The site on the bacterial transcriptional regulator YqjI posed a mixed chemical problem. Its strands carried flexible, positively charged lysines and arginines around a tryptophan, while the adjoining helices presented aromatic, polar and charged groups. A binder had to accommodate all of these on one surface.

Target sequence: MNSQLFAGTLEMLILELVSEGPTYGYEITQQVTNRSSNEFELKEGSLYPALHKMQRKKLLKSFWREVDGRRRKYYELTIQGQKALNEKRQEWKQFSSAIDRILGAQSGLA

The starting design was a 118-residue nanobody: QVQLVESGGGLVQAGGSLRLSCAASGFTVSNYDMAWFRRAPGKEREFVAAIDSIDGRLFYTDSVKGRFTISRDHAKNTVSLQMNSLRPEDTAVYYCATDLGGDEFGYWGQGTRVTVSA

Here is the predicted structure of the unmutated complex.
Amino acid sequence: MNSQLFAGTLEMLILELVSEGPTYGYEITQQVTNRSSNEFELKEGSLYPALHKMQRKKLLKSFWREVDGRRRKYYELTIQGQKALNEKRQEWKQFSSAIDRILGAQSGLA
Amino acid sequence: QVQLVESGGGLVQAGGSLRLSCAASGFTVSNYDMAWFRRAPGKEREFVAAIDSIDGRLFYTDSVKGRFTISRDHAKNTVSLQMNSLRPEDTAVYYCATDLGGDEFGYWGQGTRVTVSA
Repeated sequence: MNSQLFAGTLEMLILELVSEGPTYGYEITQQVTNRSSNEFELKEGSLYPALHKMQRKKLLKSFWREVDGRRRKYYELTIQGQKALNEKRQEWKQFSSAIDRILGAQSGLA
Repeated sequence: QVQLVESGGGLVQAGGSLRLSCAASGFTVSNYDMAWFRRAPGKEREFVAAIDSIDGRLFYTDSVKGRFTISRDHAKNTVSLQMNSLRPEDTAVYYCATDLGGDEFGYWGQGTRVTVSA
């Protein structure tokens, strides 16, 4: 999988996963790998900078939860984060449809 | 090499104050979450205070709110814990910790002992 193509969608994927409930960084990496059937491999070196950027943009907020005597940092969506997710889903739908039309995937095979 | 060195512990009477300091090397304290934890004799380590690297939010366990203040000093690359109105139950070894951007506080100092006498 082209890493630049994957990197361009990373924020949207993180927003989607966090929208399902509070989660933490390692769990996000596992969900990306599992849900993409191993087509995407999200490494910690890419994930955490993206999470911190999204916090600065106020799309996410973090909190600490005690797990097995340790404090683990969880992320949840803000109101702005939910709005950004909705916008990115719409943009993706428009983008992918436009790409499909150019490639002829829907009409060129008939 | 990442190192955290705590200092400023000692013996103090109840109602007194102490200021703990944590000197960091190998990283810049303002770039990462920093926290203080403590371990009382015979007990498990517990969270005391933290400062979020991104937005500077402060977190305190309920028993220390209003009495303890966490702060950081970029120029000295240190994190401090000002402890006021100390109580005997604050007696513990105090540890400085950082997450270095990860999910958990995984980097720790050796600790500084605080004893609060009745």

Residues were numbered sequentially along each chain, without an antibody numbering scheme. All structures and effects on binding were computed, and none was measured. Each variant carried one replacement and was compared with the working design, the best design up to that point.

## Variant 1: I to A at position 54

When I to A at position 54 was introduced into the starting design, predicted binding improved. In CDR2, the isoleucine had rested against target H52, Q55 and R56. Alanine gave up R56, kept the other two contacts and formed a backbone hydrogen bond to H52. Binder D52 also gained a hydrogen bond to target Q55 and a salt bridge with target K73, although binder R57 came near the like charge of target K61. The smaller residue may have let the loop seat better, and it was carried forward.

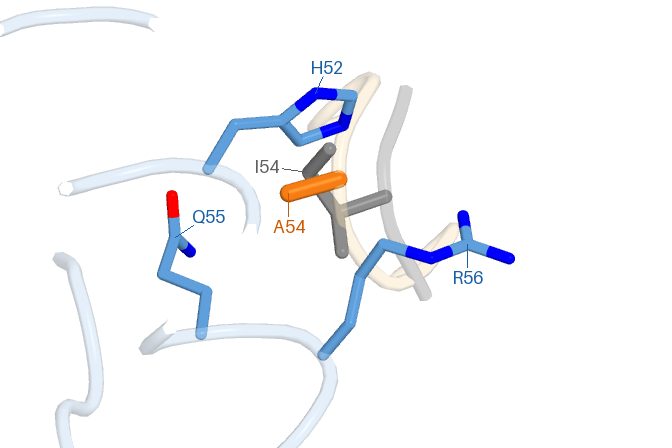
I to A at position 54, with the old side chain in gray, the new one in orange and target H52, Q55 and R56 in blue. In every panel, a dashed line is a polar contact in that particular model; the description keeps to bonds found in a majority of the models.

## Variant 2: D to Y at position 55

D to Y at position 55 was predicted to be a large setback. This CDR2 aspartate had only grazed target Q55, whereas tyrosine lay against target K58 and K61. Binder D33 and D99 gained contacts, but binder D52 lost its bonds to target Q55, S62 and K73. Accommodating the ring probably cost more in this polar network than it returned.

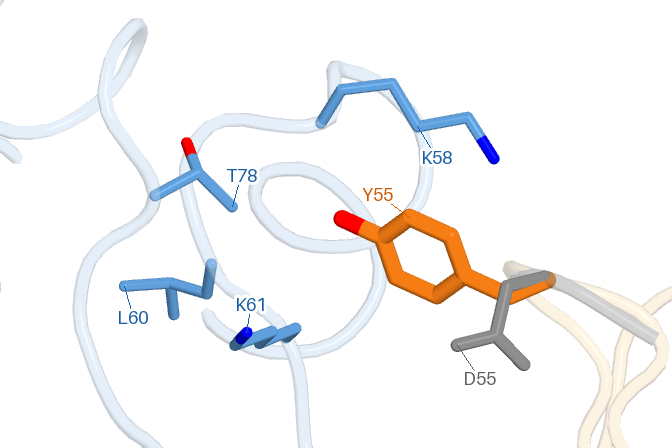
D to Y at position 55 near target K58, L60, K61 and T78, with the old binder laid onto the new pose.

## Variant 3: D to L at position 103

For D to L at position 103, the prediction was much weaker binding than in the working design. The CDR3 aspartate had nestled against target Y24, G25 and Y48, hydrogen bonding to Y48 and to the backbone of target G25 and Y26. Its own backbone paired with that of target K73. The variant could not be placed reliably, so its contacts were unknown, but a leucine side chain cannot make hydrogen bonds.

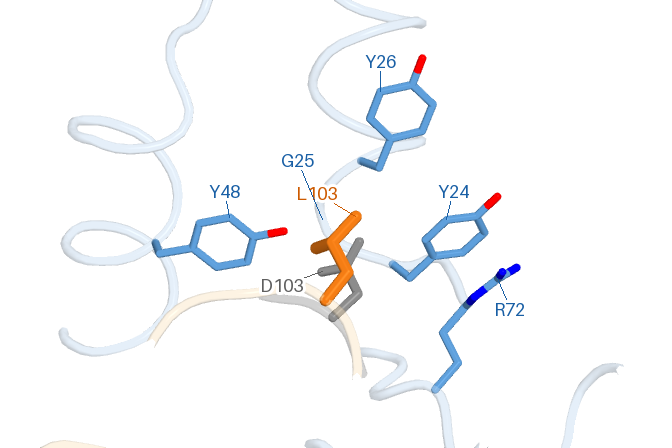
D to L at position 103, laid onto the earlier design's pose, near target Y24, G25, Y26 and Y48.

## Variant 4: D to W at position 103

The variant with D to W at position 103 showed sharply reduced predicted binding. Again, no dependable arrangement of the complex emerged. Tryptophan offered more surface, but it lacked the oxygens that accept hydrogen bonds from backbone amides and was probably too bulky for the space beside target G25 and Y26.

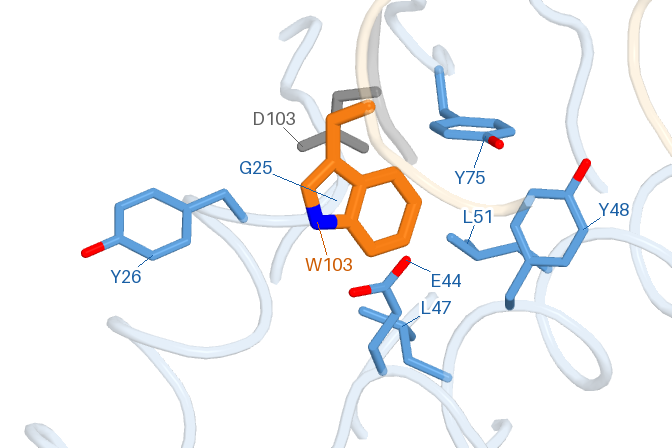
D to W at position 103, with target residues including G25, Y26, E44 and Y48.

## Variant 5: D to E at position 52

D to E at position 52 appeared to impair modelled binding. The CDR2 aspartate had hydrogen bonded to target Q55 and S62 and paired with target K73, but glutamate merely brushed S62. Binder A54 also lost hold of target H52, and new contacts from binder D33 and D99 did not compensate. Since the charge was conserved, the extra methylene probably put the carboxylate out of register with its partners.

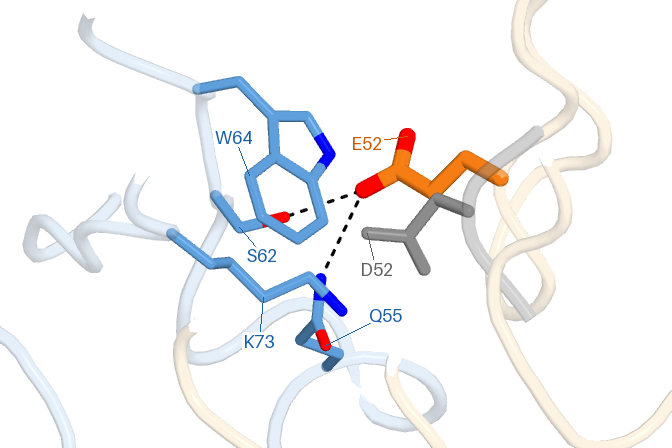
D to E at position 52, with target Q55, S62, W64 and K73.

## Variant 6: R to D at position 57

When R to D at position 57 was introduced, predicted binding held steady. The CDR2 arginine had lain against target K61 despite their like charges and had hydrogen bonded to the backbone of target S62. Aspartate exchanged these contacts for a salt bridge with K61. The gain and the losses may have cancelled, and the working design kept R57.

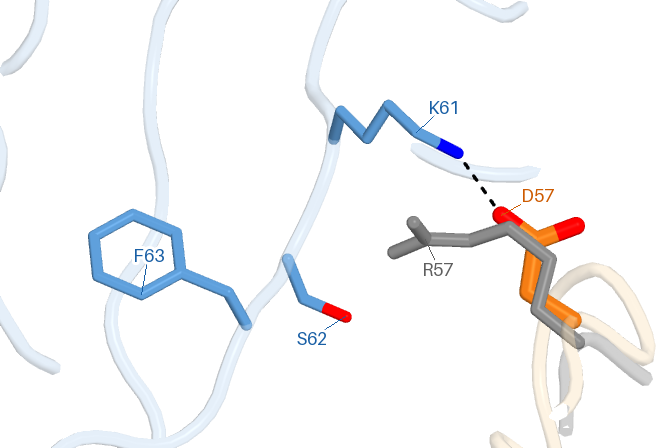
R to D at position 57, with target K61, S62 and F63.

## Variant 7: G to K at position 102

G to K at position 102 was a predicted improvement. The CDR3 glycine had scarcely reached target Y48. Lysine lay against that residue and formed a salt bridge with target E44, an acid on an otherwise largely basic site. Its hydrocarbon stem and charged tip plausibly served both neighbours at once, and K102 joined A54 in the working design.

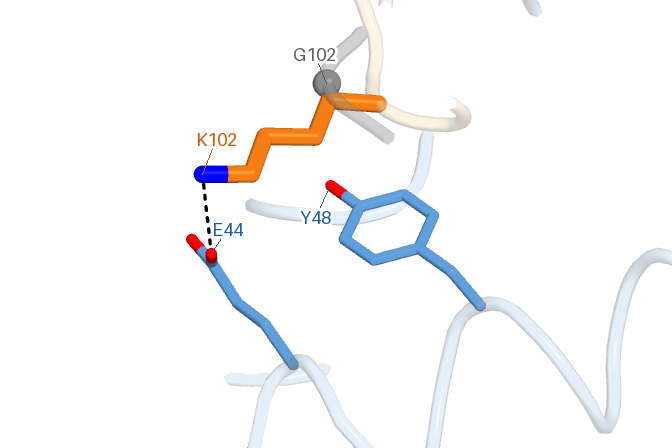
G to K at position 102, with target E44 and Y48.

## Variant 8: S to K at position 53

For S to K at position 53, computed binding was greatly weakened. The CDR2 serine had hydrogen bonded to target H52, whereas lysine lost that bond and brought a positive charge close to target K73. A hydrogen bond from binder R57 to target S62 also disappeared, as did the packing of binder K102 against target Y48. Repulsion and added bulk probably disturbed the fit beyond the replaced residue.

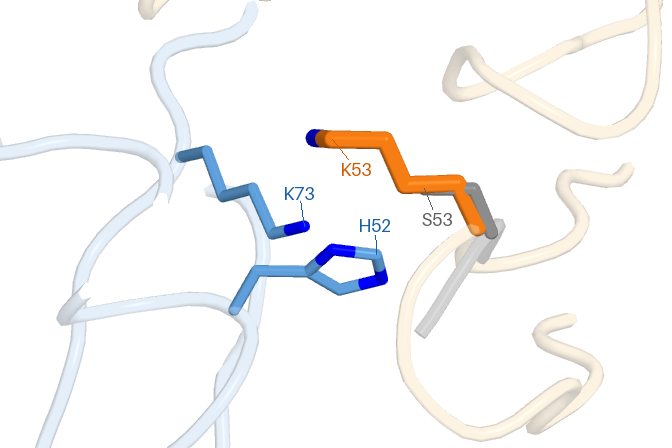
S to K at position 53, with target H52 and K73.

## Variant 9: K to R at position 102

The variant with K to R at position 102 showed essentially unchanged predicted binding. Arginine reproduced both the salt bridge with target E44 and the contact with target Y48, suggesting that either long, positive side chain suited this position. Lysine was retained.

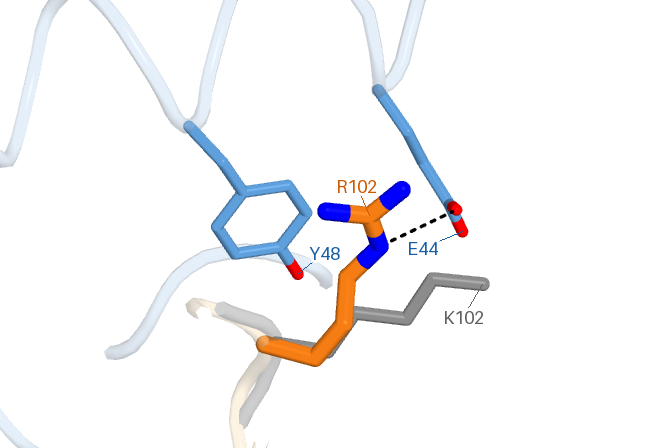
K to R at position 102, with target E44 and Y48.

## Variant 10: D to F at position 33

D to F at position 33 appeared to impair modelled binding severely. The CDR1 aspartate had sat against target W64 while forming a salt bridge with target K73. Phenylalanine removed the charge and may have crowded the tryptophan, but the modelled complex was too uncertain to show any new contacts.

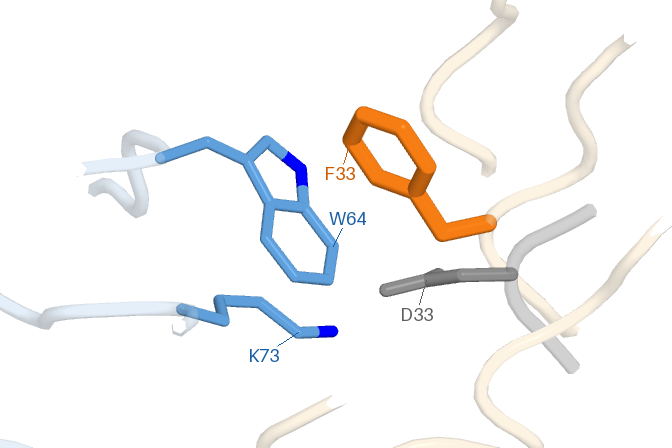
D to F at position 33, with target W64 and K73.

## Variant 11: D to V at position 33

When D to V at position 33 was introduced, predicted binding declined steeply. Valine preserved the contact with target W64 but not the salt bridge with target K73. Binder A50 also parted from W64, and binder S53 and R57 lost hydrogen bonds to target H52 and S62, respectively. With both a small and a large hydrophobic residue faring poorly, the carboxylate seemed to be the important feature.

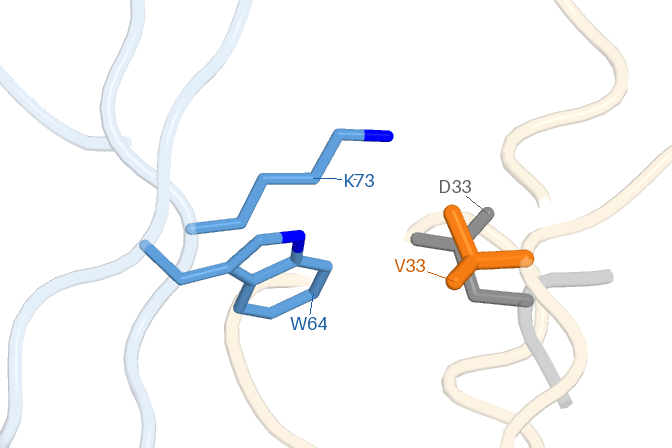
D to V at position 33, with target W64 and K73.

## Variant 12: N to D at position 31

N to D at position 31 was predicted to make little difference. Both residues made only glancing contact with target H52, so the added charge apparently found no partner at this CDR1 position. The working design kept N31.

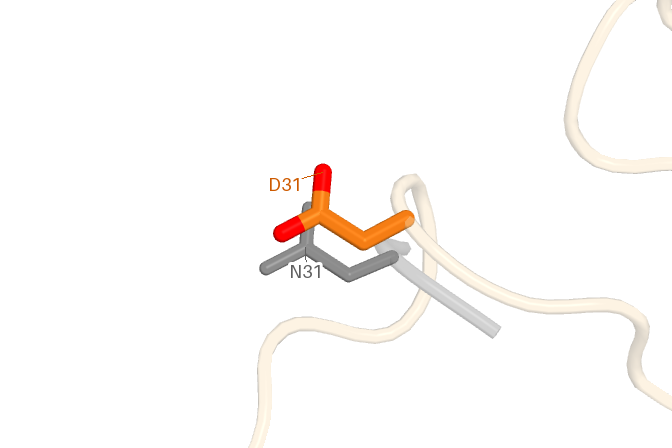
N to D at position 31, with no target residue close enough to be drawn.

## Variant 13: E to L at position 104

For E to L at position 104, the prediction was far weaker binding. The CDR3 glutamate had lain against target R70 and R72 and formed salt bridges with both. Leucine still touched the arginines but could not pair with their charges. The binder shifted, losing contacts from its A50 to target W64 and from its S53 to target H52. Packing alone seemed insufficient here.

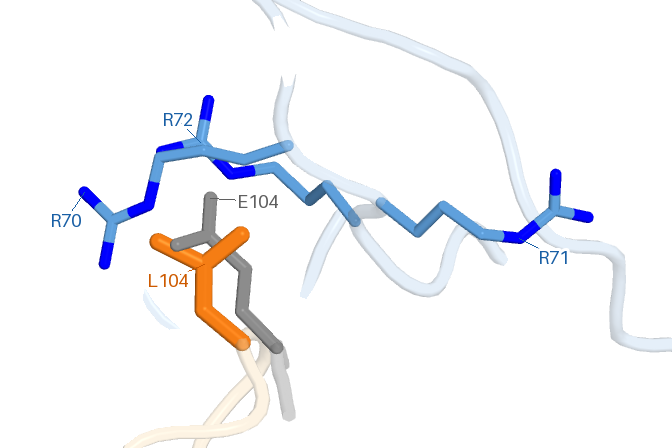
E to L at position 104, with target R70, R71 and R72.

## Variant 14: K to N at position 102

The variant with K to N at position 102 showed reduced predicted binding. The shorter, neutral asparagine hardly reached target E44 and Y48, giving up the lysine's salt bridge and packing. Binder D33 gained packing against target K73, while binder S53 lost its hydrogen bond to target H52. The result supported a preference for length and positive charge, without separating the two.

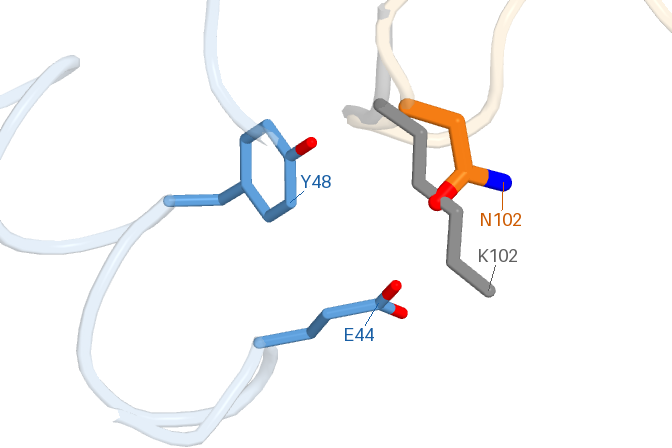
K to N at position 102, with target E44 and Y48.

## Variant 15: D to N at position 103

D to N at position 103 appeared to impair computed binding greatly. Asparagine kept the backbone pairing with target K73 and still touched target Y48, but lost the hydrogen bonds to target G25, Y26 and Y48. Binder A50, R57 and K102 also lost contacts. Because asparagine is close to aspartate in size, the missing carboxylate offered a common explanation for this result and those with leucine and tryptophan.

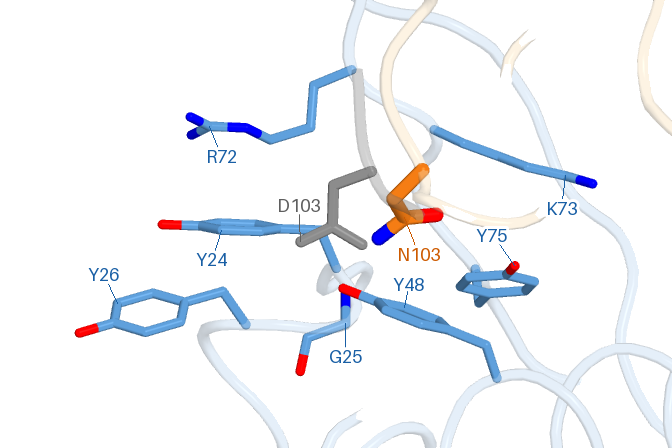
D to N at position 103, with target residues including G25, Y26, Y48 and K73.

## Variant 16: D to N at position 99

D to N at position 99 was likely an improvement, according to the prediction. This CDR3 aspartate had paired with target K73 in the starting design but had no stable target contact in the working design. Asparagine only skimmed target W64 and K73, while binder A50 lost contact with W64 and binder R57 lost a hydrogen bond to target S62. The contacts did not explain the gain, although removing an unpaired charge may have helped. N99 was carried forward.

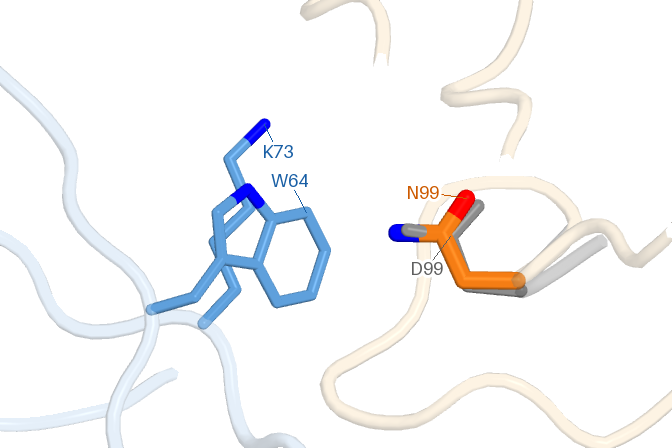
D to N at position 99, with target W64 and K73.

## Variant 17: G to D at position 106

When G to D at position 106 was introduced, predicted binding stayed about the same. The CDR3 glycine had made no lasting contact, and aspartate added a salt bridge with target R70. The cost of drawing water away from the charges may have offset their attraction. Glycine was retained.

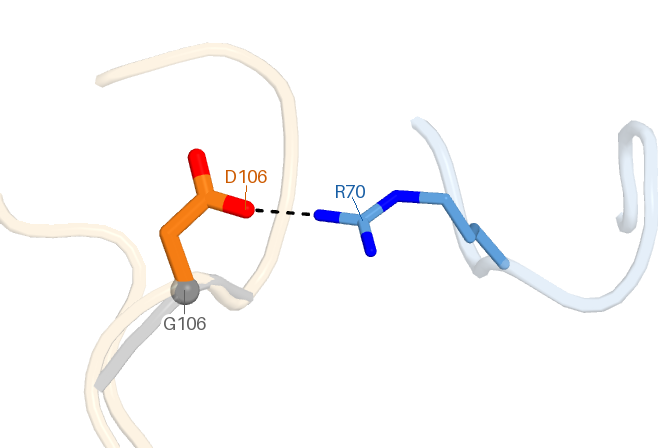
G to D at position 106, with target R70.

## Variant 18: E to G at position 104

For E to G at position 104, modelled binding was much weaker. In the working design, the glutamate had rested against target R70 and R72, with a salt bridge to R72. Glycine left only a faint contact with target R71, and binder R57 no longer lay against target K61. As with leucine, the lost charge was a likely cause, here compounded by lost packing and perhaps a looser loop.

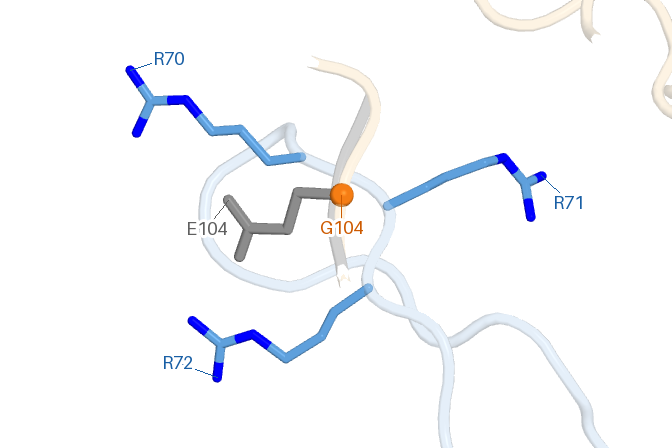
E to G at position 104, with target R70, R71 and R72.

## The final design and the target's preferences

The best design was variant 16, which combined I to A at position 54, G to K at position 102 and D to N at position 99. Its predicted binding was far better than that of the starting design, and its interface was modelled with confidence.

Final sequence: QVQLVESGGGLVQAGGSLRLSCAASGFTVSNYDMAWFRRAPGKEREFVAAIDSADGRLFYTDSVKGRFTISRDHAKNTVSLQMNSLRPEDTAVYYCATNLGKDEFGYWGQGTRVTVSA

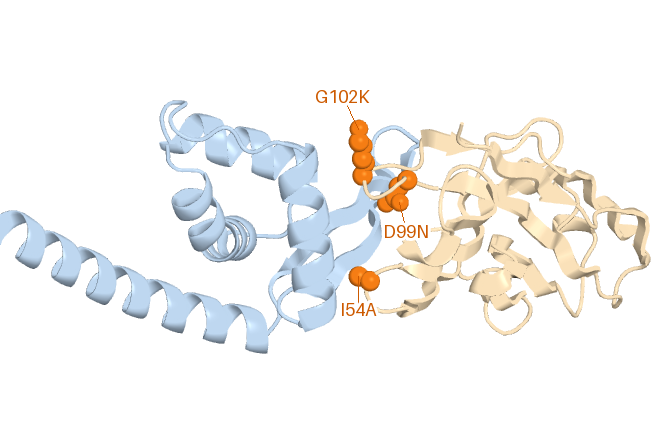
The whole final complex, with the target in pale blue, the binder in pale orange and the side chains that differ from the start as orange spheres.

The predictions favored a binder built on precisely placed acids: D33 and D52 paired with target K73, E104 against target R70 and R72, and D103 hydrogen bonded to target Y48 and the backbone of target G25 and Y26. They also favored lysine or arginine at position 102, facing target E44 and Y48, small residues at positions 53 and 54, and asparagine over aspartate at position 99. Binder F59 and F105 lay against target W64, and binder framework residues F37 and F47 against target R71, although none of these phenylalanines was varied.

The predictions argued against removing the charge at binder positions 33, 103 or 104, lengthening the acid at 52, placing lysine at 53 beside target K73, or introducing tyrosine at 55. Extra acids at positions 31, 57 and 106 brought no clear gain, even where they formed a salt bridge. On this largely basic site, the placement of each charge appeared to matter more to predicted binding than the binder's total negative charge.